A binder at this site on the DinB-like domain-containing protein from Mucilaginibacter faced a mixed, largely helical surface. Acidic side chains lay beside hydrophobic ones, and covering the second kind risked stripping water from the first.

Target sequence: MIQSSLTHRLKDQHRAITPIIIKLNDRQIQQHVIRGKWSIHEHIAHLAKYQPVFIDRVRKILLMDNPEFEKYSAEDDDGFEIYCAFTTYELLKKISTDREVIYNLVTKLSPDKLDRKGSHPQYGKLDILEWTEFFLLHEAHHLFAIFQLTHSII

Starting nanobody (VHH): QVQLVESGGGMVQPGGSLRLSCAASGFTLIDYNMHWVRRAPGKGPEWVSTIDARSGFTSYADSVEGRFTISRDNAKNTLYLQMNSLKPEDTALYYCAKTEKLKRRIFEVYWGQGTQVTVSS

Modelled complex:
């Protein structure tokens, strides 16, 4: 049993990126507004790269008995650099494509699969729905960061 | 100066195999993250695979996982992509890429010229 709130957010929450940035040009999206902090583009690249990470974690939970995961850090993720080299349009397309994979992966699981767990280094054993909530909250955190940056440019 | 020279592309029938090579010069390949990226006509770039610096951890796009294998030969300073079970959808210009961190939060990407892979009957 999956709450409708979770399935709706999983299907559509990432779509909020576009209206948040709609008034900005590519230069503004890539601008490092705050010294030492990510640009809007880097936040989007991070969200795009994080989706394969989440997919891999869910697949391991389905395959292994209580796998233990390491803390994820984008600045320690070797692939993050190449994602930052993609255009914002390409990153948004990647996010939409991978979200369809995530949506189908999670929403088509039988009830007994949803009880399977994996261990987060900070939050302990989480079932797939708790991992999915964490994924969505992490995304929401970055959506808010993007929102804040759009108001720092302006 | 950094140079990346791809080779090994060509025409192949569906279900066939190809091995792409990327000869690197001007840097030590194991010290940097190395990537394969492809561009098909009328499409944006698609990340294909990455091999991490030193650790050698590999990752793949879903569309190629199980069919493609990224590897390297550090003695030859060469990156490879073994492509098996090729499909028409794999037709693209394949680039290798090196990423380099220049400063905190500033990265530079170096691209090769690309090698064409064409999968058709």
């Amino acid at each position: 049993m999956i709450q409708s709130s979770l399935t709706h957010r999983l299907k559509d929450q990432h779509r909020a990126i576009t209206p948040i940035i709609i008034k900005l040009n590519d230069r503004q999206i890539q601008q490092h507004v705050i010294r030492g902090k990510w640009s809007i583009h880097e936040h989007i690249a991070h969200l795009a790269k994080y989706q394969p990470v989440f997919i891999d974690r869910v697949r391991k939970i389905l395959l292994m008995d209580n796998p233990e995961f390491e803390k994820y850090s984008a600045e320690d993720d070797d692939g993050f650099e190449i994602y930052c080299a993609f255009t914002t349009y390409e990153l948004l397309k990647k996010i939409s494509t991978d979200r369809e994979v995530i949506y189908n992966l999670v929403t088509k699981l039988s009830p007994d699969k949803l009880d399977r767990k994996g261990s987060h280094p900070q939050y302990g054993k989480l079932d797939i729905l708790e991992w999915t909530e964490f994924f969505l909250l992490h995304e929401a955190h970055h959506l808010f960061a993007i929102f804040q940056l759009t108001h720092s440019i302006i | 100066q950094v140079q990346l020279v791809e080779s090994g592309g060509g025409m192949v029938q569906p279900g066939g195999s190809l091995r792409l090579s990327c000869a690197a010069s001007g840097f030590t390949l194991i010290d940097y993250n190395m990537h394969w990226v492809r561009r098909a006509p009328g499409k944006g770039p698609e990340w294909v695979s990455t091999i991490d610096a030193r650790s050698g951890f590999t990752s793949y796009a879903d569309s190629v996982e199980g069919r493609f294998t990224i590897s390297r030969d550090n003695a030859k300073n060469t990156l490879y992509l073994q492509m098996n079970s090729l499909k028409p959808e794999d037709t693209a210009l394949y680039y290798c890429a090196k990423t380099e961190k220049l400063k905190r939060r500033i990265f530079e990407v170096y691209w090769g010229q690309g090698t064409q892979v064409t999968v058709s009957s």

All structures and outcomes here were predicted by a model, and none was measured. Residues are numbered sequentially along each chain, not by an antibody scheme.

The predicted binding call for phenylalanine 107 to histidine, in the binder's CDR3, was a gain. The starting nanobody could not be placed reliably on the target, whereas this design could, with His107 just grazing the target's Glu42 and Cys84. Such light contact did little to explain the gain. The replacement was carried forward.

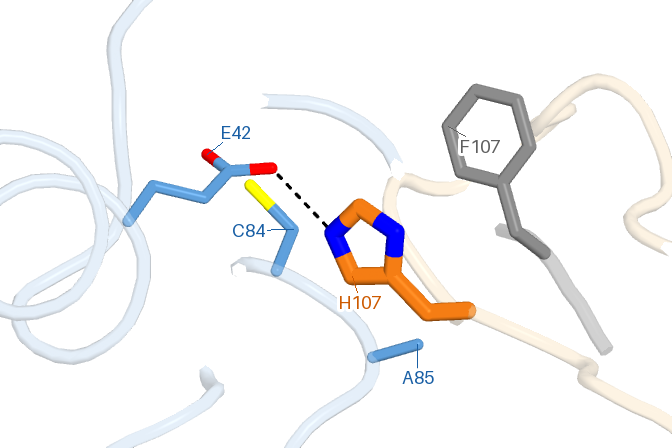
Phenylalanine 107 (gray) to histidine (orange) near target Glu42, Cys84 and Ala85 (blue), with the old binder laid onto the new pose. Dashes in these pictures mark polar contacts in a single prediction; only those that persist from model to model count as bonds in the text.

The binder with histidine 107 to isoleucine was expected to bind about as avidly as the best design so far. Binder Ile107 and Thr99 settled against target Glu81, and binder Arg105 against target Trp38. The extra packing brought no clear benefit, so histidine stayed.

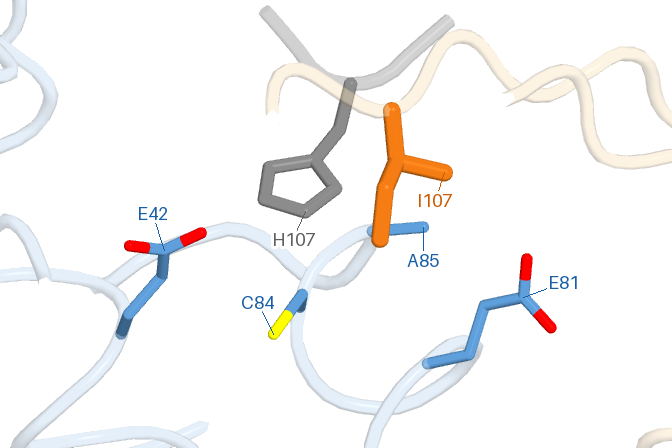
Histidine 107 to isoleucine, with target Glu42, Glu81, Cys84 and Ala85.

Binding was modelled for threonine 99 to serine, arginine 105 to glycine and histidine 107 to phenylalanine together, and the result was a gain over the best design so far. In CDR3, Thr99 had only brushed target Glu81 and Ile82, whereas Ser99 hydrogen-bonded to Glu81. Gly105 gave up the arginine's packing against target His32 and lay lightly against target Trp38 and Glu42. The restored Phe107 rested on Glu81, as did binder His35. Binder Ile106 now met His32, and the backbone of framework Pro45 hydrogen-bonded to target Lys94. No single replacement could be credited, and all three were kept.

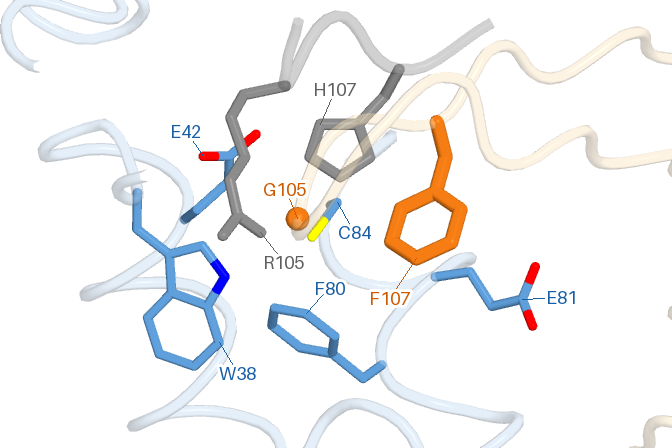
Arginine 105 to glycine and histidine 107 to phenylalanine near target Trp38, Glu42, Glu81 and Cys84, with the old binder laid onto the new pose.

For phenylalanine 107 to glutamine, the computed binding call was a loss. Glutamine still lay against target Glu81, but the hydrogen bonds from binder Asn33 to Glu81 and binder Pro45 to target Lys94 disappeared, along with binder Ile106's contact with target His32. The flexible amide may have supported the surrounding interface less well than a ring.

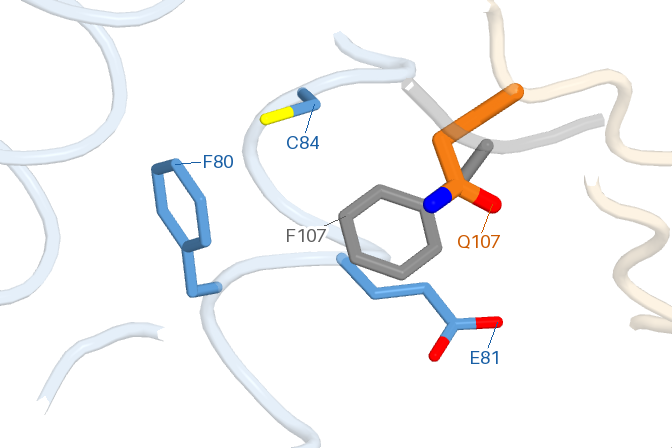
Phenylalanine 107 to glutamine, with target Phe80, Glu81 and Cys84.

With arginine 104 to histidine, the binder was predicted to hold the target about as tightly as the best design so far. This CDR3 position traded a salt bridge to target Glu75 for faint contact with Glu75 and target Gly36, suggesting that the bridge contributed little. Arginine was retained.

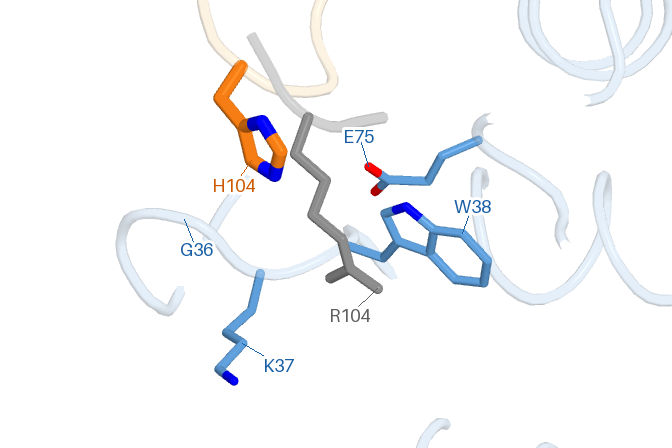
Arginine 104 to histidine, with target Gly36, Lys37, Trp38 and Glu75.

Binding was computed for histidine 35 to asparagine, lysine 101 to tyrosine and arginine 104 to histidine, and the result was a large loss. No reliable bound arrangement emerged. His35 in CDR1 had covered target Glu81 and Ile82, while Lys101 in CDR3 had no steady partner. Since the replacement at 104 had been tolerated alone, suspicion fell on the other two or on the combination.

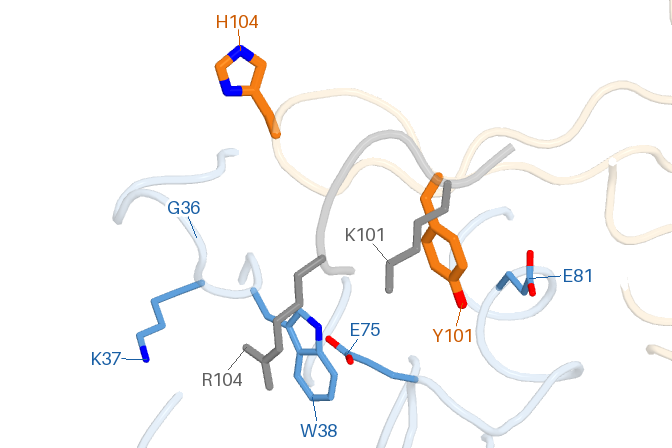
Arginine 104 to histidine and lysine 101 to tyrosine near target Trp38, Glu75 and Glu81, with the variant laid onto the earlier design's pose.

The modelled binding call for histidine 35 to phenylalanine was a large loss. The new ring still covered target Glu81 and Ile82. Binder Ser59, Arg104 and Val109 gained packing, while binder Pro45 lost its hydrogen bond and Ile106 its contact with target His32. One plausible cost was placing a wholly nonpolar ring against the Glu81 carboxylate.

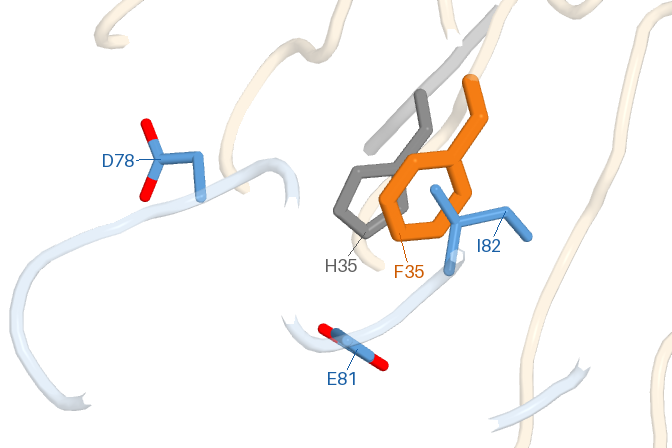
Histidine 35 to phenylalanine, with target Asp78, Glu81 and Ile82.

Phenylalanine 107 to histidine, now in a binder carrying Ser99 and Gly105, was expected to bind about as avidly as the best design so far. His107 lay against target Glu81 and Cys84, while binder His35 lost its packing on Glu81. The earlier benefit of this replacement apparently depended on the surrounding loop, and phenylalanine stayed.

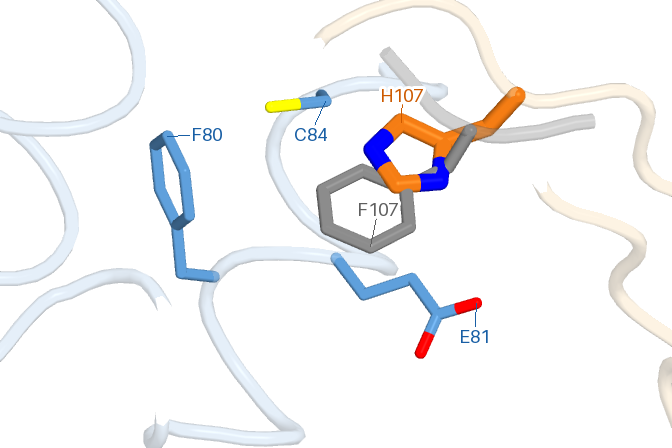
Phenylalanine 107 to histidine, with target Phe80, Glu81 and Cys84.

When binding was modelled for aspartate 52 to arginine, in CDR2, the result was a gain over the best design so far. The aspartate had held its negative charge close to target Asp78. Arginine packed against Asp78, formed a salt bridge with it and hydrogen-bonded to the backbone of target Asp76. Turning repulsion into attraction was the likely reason, and Arg52 was carried forward.

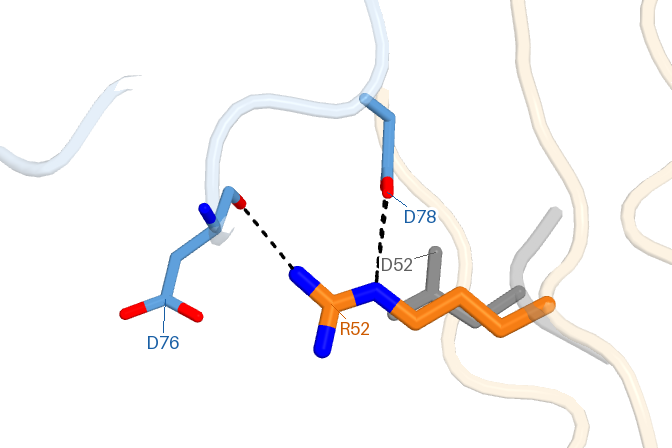
Aspartate 52 to arginine, with target Asp76 and Asp78.

The predicted binding call for threonine 50 to isoleucine, arginine 52 to proline and arginine 104 to glycine was a loss. Ile50 in CDR2 kept the threonine's contact with target Asp78, but Pro52 and Gly104 had no lasting partners, so the salt bridges to target Asp78 and Glu75 were gone. Binder Trp47 left target Lys49, while binder Trp111 reached target Ile82. Removing Arg52 probably mattered, although this design did not isolate it.

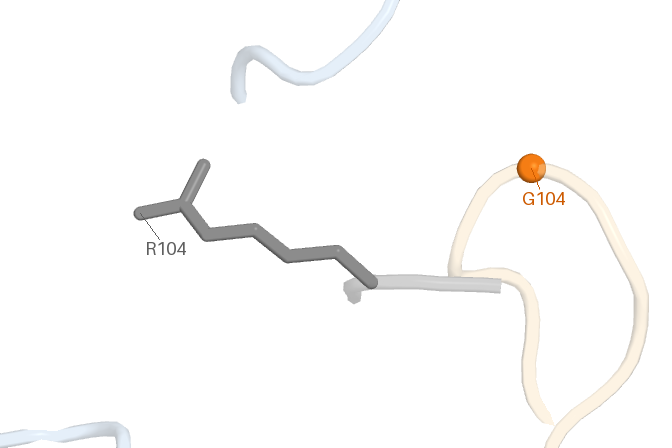
Arginine 104 to glycine, with the old binder laid onto the new pose and no target residue near enough to draw.

The binder with threonine 50 to tyrosine was expected to bind far less avidly than the best design so far. Tyrosine also lay against target Asp78, but framework Trp47 lost its contact there. The bulky ring may have crowded this spot, and new packing by binder Ser99 and Val109 did not compensate.

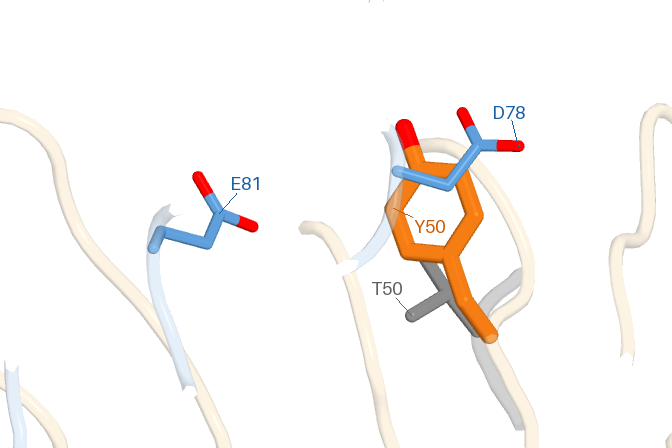
Threonine 50 to tyrosine, with target Asp78 and Glu81.

Binding computed for threonine 50 to histidine showed a loss relative to the best design so far. Histidine kept the packing on target Asp78 and added a hydrogen bond to it, so the contacts did not explain the result. A preference for a small side chain would fit every replacement tried here.

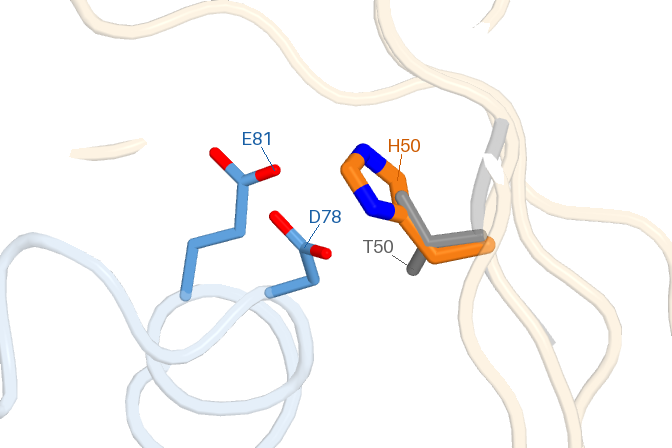
Threonine 50 to histidine, with target Asp78 and Glu81.

For isoleucine 106 to glycine, in CDR3, the predicted binding call was a gain. Isoleucine had leaned on target His32, whereas glycine made backbone hydrogen bonds to His32 and target Glu42. Removing the side chain probably let the main chain approach more closely or bend more freely. Binder Arg104 lost its salt bridge to target Glu75, again suggesting that it was dispensable. Gly106 was kept.

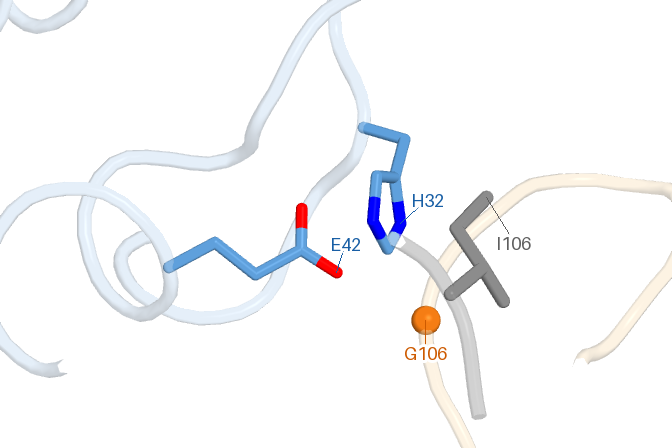
Isoleucine 106 to glycine, with target His32 and Glu42.

The binder with arginine 52 to asparagine, phenylalanine 57 to tyrosine and glycine 106 to arginine was predicted to bind much less avidly than the best design so far. Asn52 offered target Asp78 a hydrogen bond but no opposite charge, and Tyr57 in CDR2 lost the phenylalanine's slight touch on that residue. Arg106 rested on target His32 without the glycine's backbone bonds. Binder Phe107 left target Cys84, and binder Asp62 pressed against target Asp56. The replacements at 52 and 106 were the likeliest causes, though their shares could not be separated.

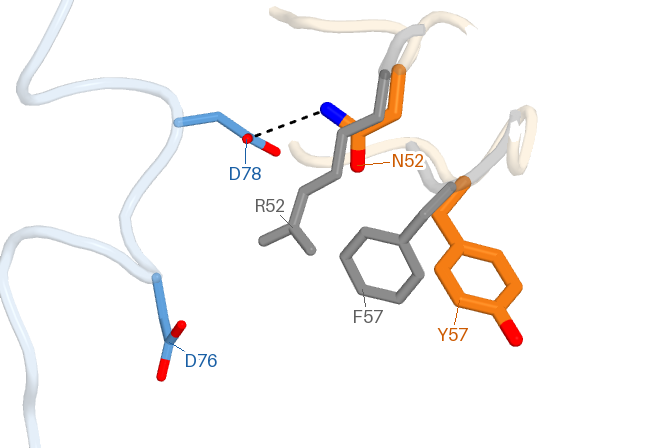
Arginine 52 to asparagine and phenylalanine 57 to tyrosine, with target Asp76 and Asp78.

Binding was modelled for histidine 35 to tyrosine, and the result was near parity with the best design so far. Tyrosine hydrogen-bonded to target Glu81 and still covered target Ile82. Binder Thr50 gained a hydrogen bond to the backbone of target Asp78, while binder Asn33, Arg52 and Gly106 lost theirs to target Glu81, Asp76 and Glu42, respectively. The contrast with phenylalanine suggested that a ring here needed a polar group. Histidine stayed.

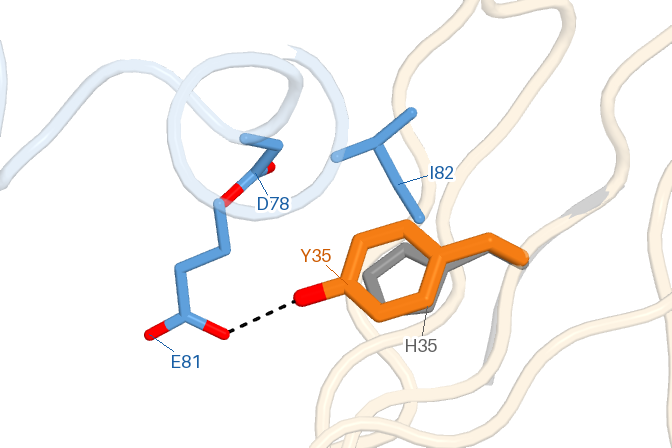
Histidine 35 to tyrosine, with target Asp78, Glu81 and Ile82.

The best design overall carried aspartate 52 to arginine, threonine 99 to serine, arginine 105 to glycine and isoleucine 106 to glycine. Its interface was modelled with confidence, and it was predicted to bind far better than the start.

Final sequence: QVQLVESGGGMVQPGGSLRLSCAASGFTLIDYNMHWVRRAPGKGPEWVSTIRARSGFTSYADSVEGRFTISRDNAKNTLYLQMNSLKPEDTALYYCAKSEKLKRGGFEVYWGQGTQVTVSS

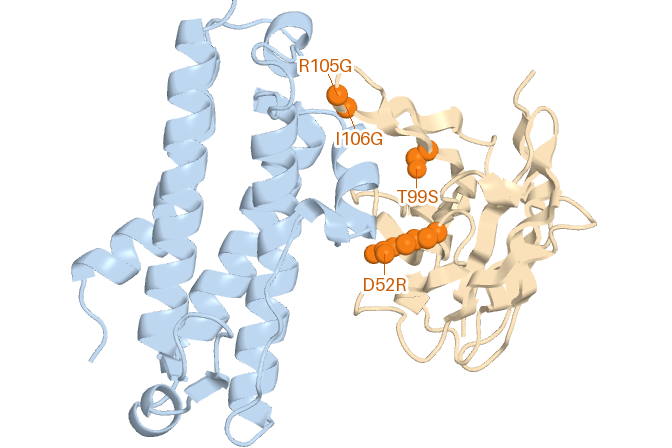
The whole final complex, with the target pale blue, the binder pale orange and the side chains that differ from the start as orange spheres.

The predictions favored a binder that supplied partners for the target's Asp78 and Glu81. Asp78 was best met by a positive arginine at binder position 52, alongside the small, polar Thr50 and Ser59. Glu81 took hydrogen bonds from binder Asn33 and Ser99, with a polar ring (histidine or tyrosine) at 35 and phenylalanine or histidine at 107. Glycine at 106 let the binder's backbone engage target His32 and Glu42. Framework Val37, Pro45 and Trp47 covered the target's hydrophobic Ile82 and Phe86, and binder Arg39 paired with target Glu90, although these positions were never varied. In the binder, the predictions disfavored a negative charge at 52, bulky rings at 50, a wholly nonpolar ring at 35 and glutamine at 107.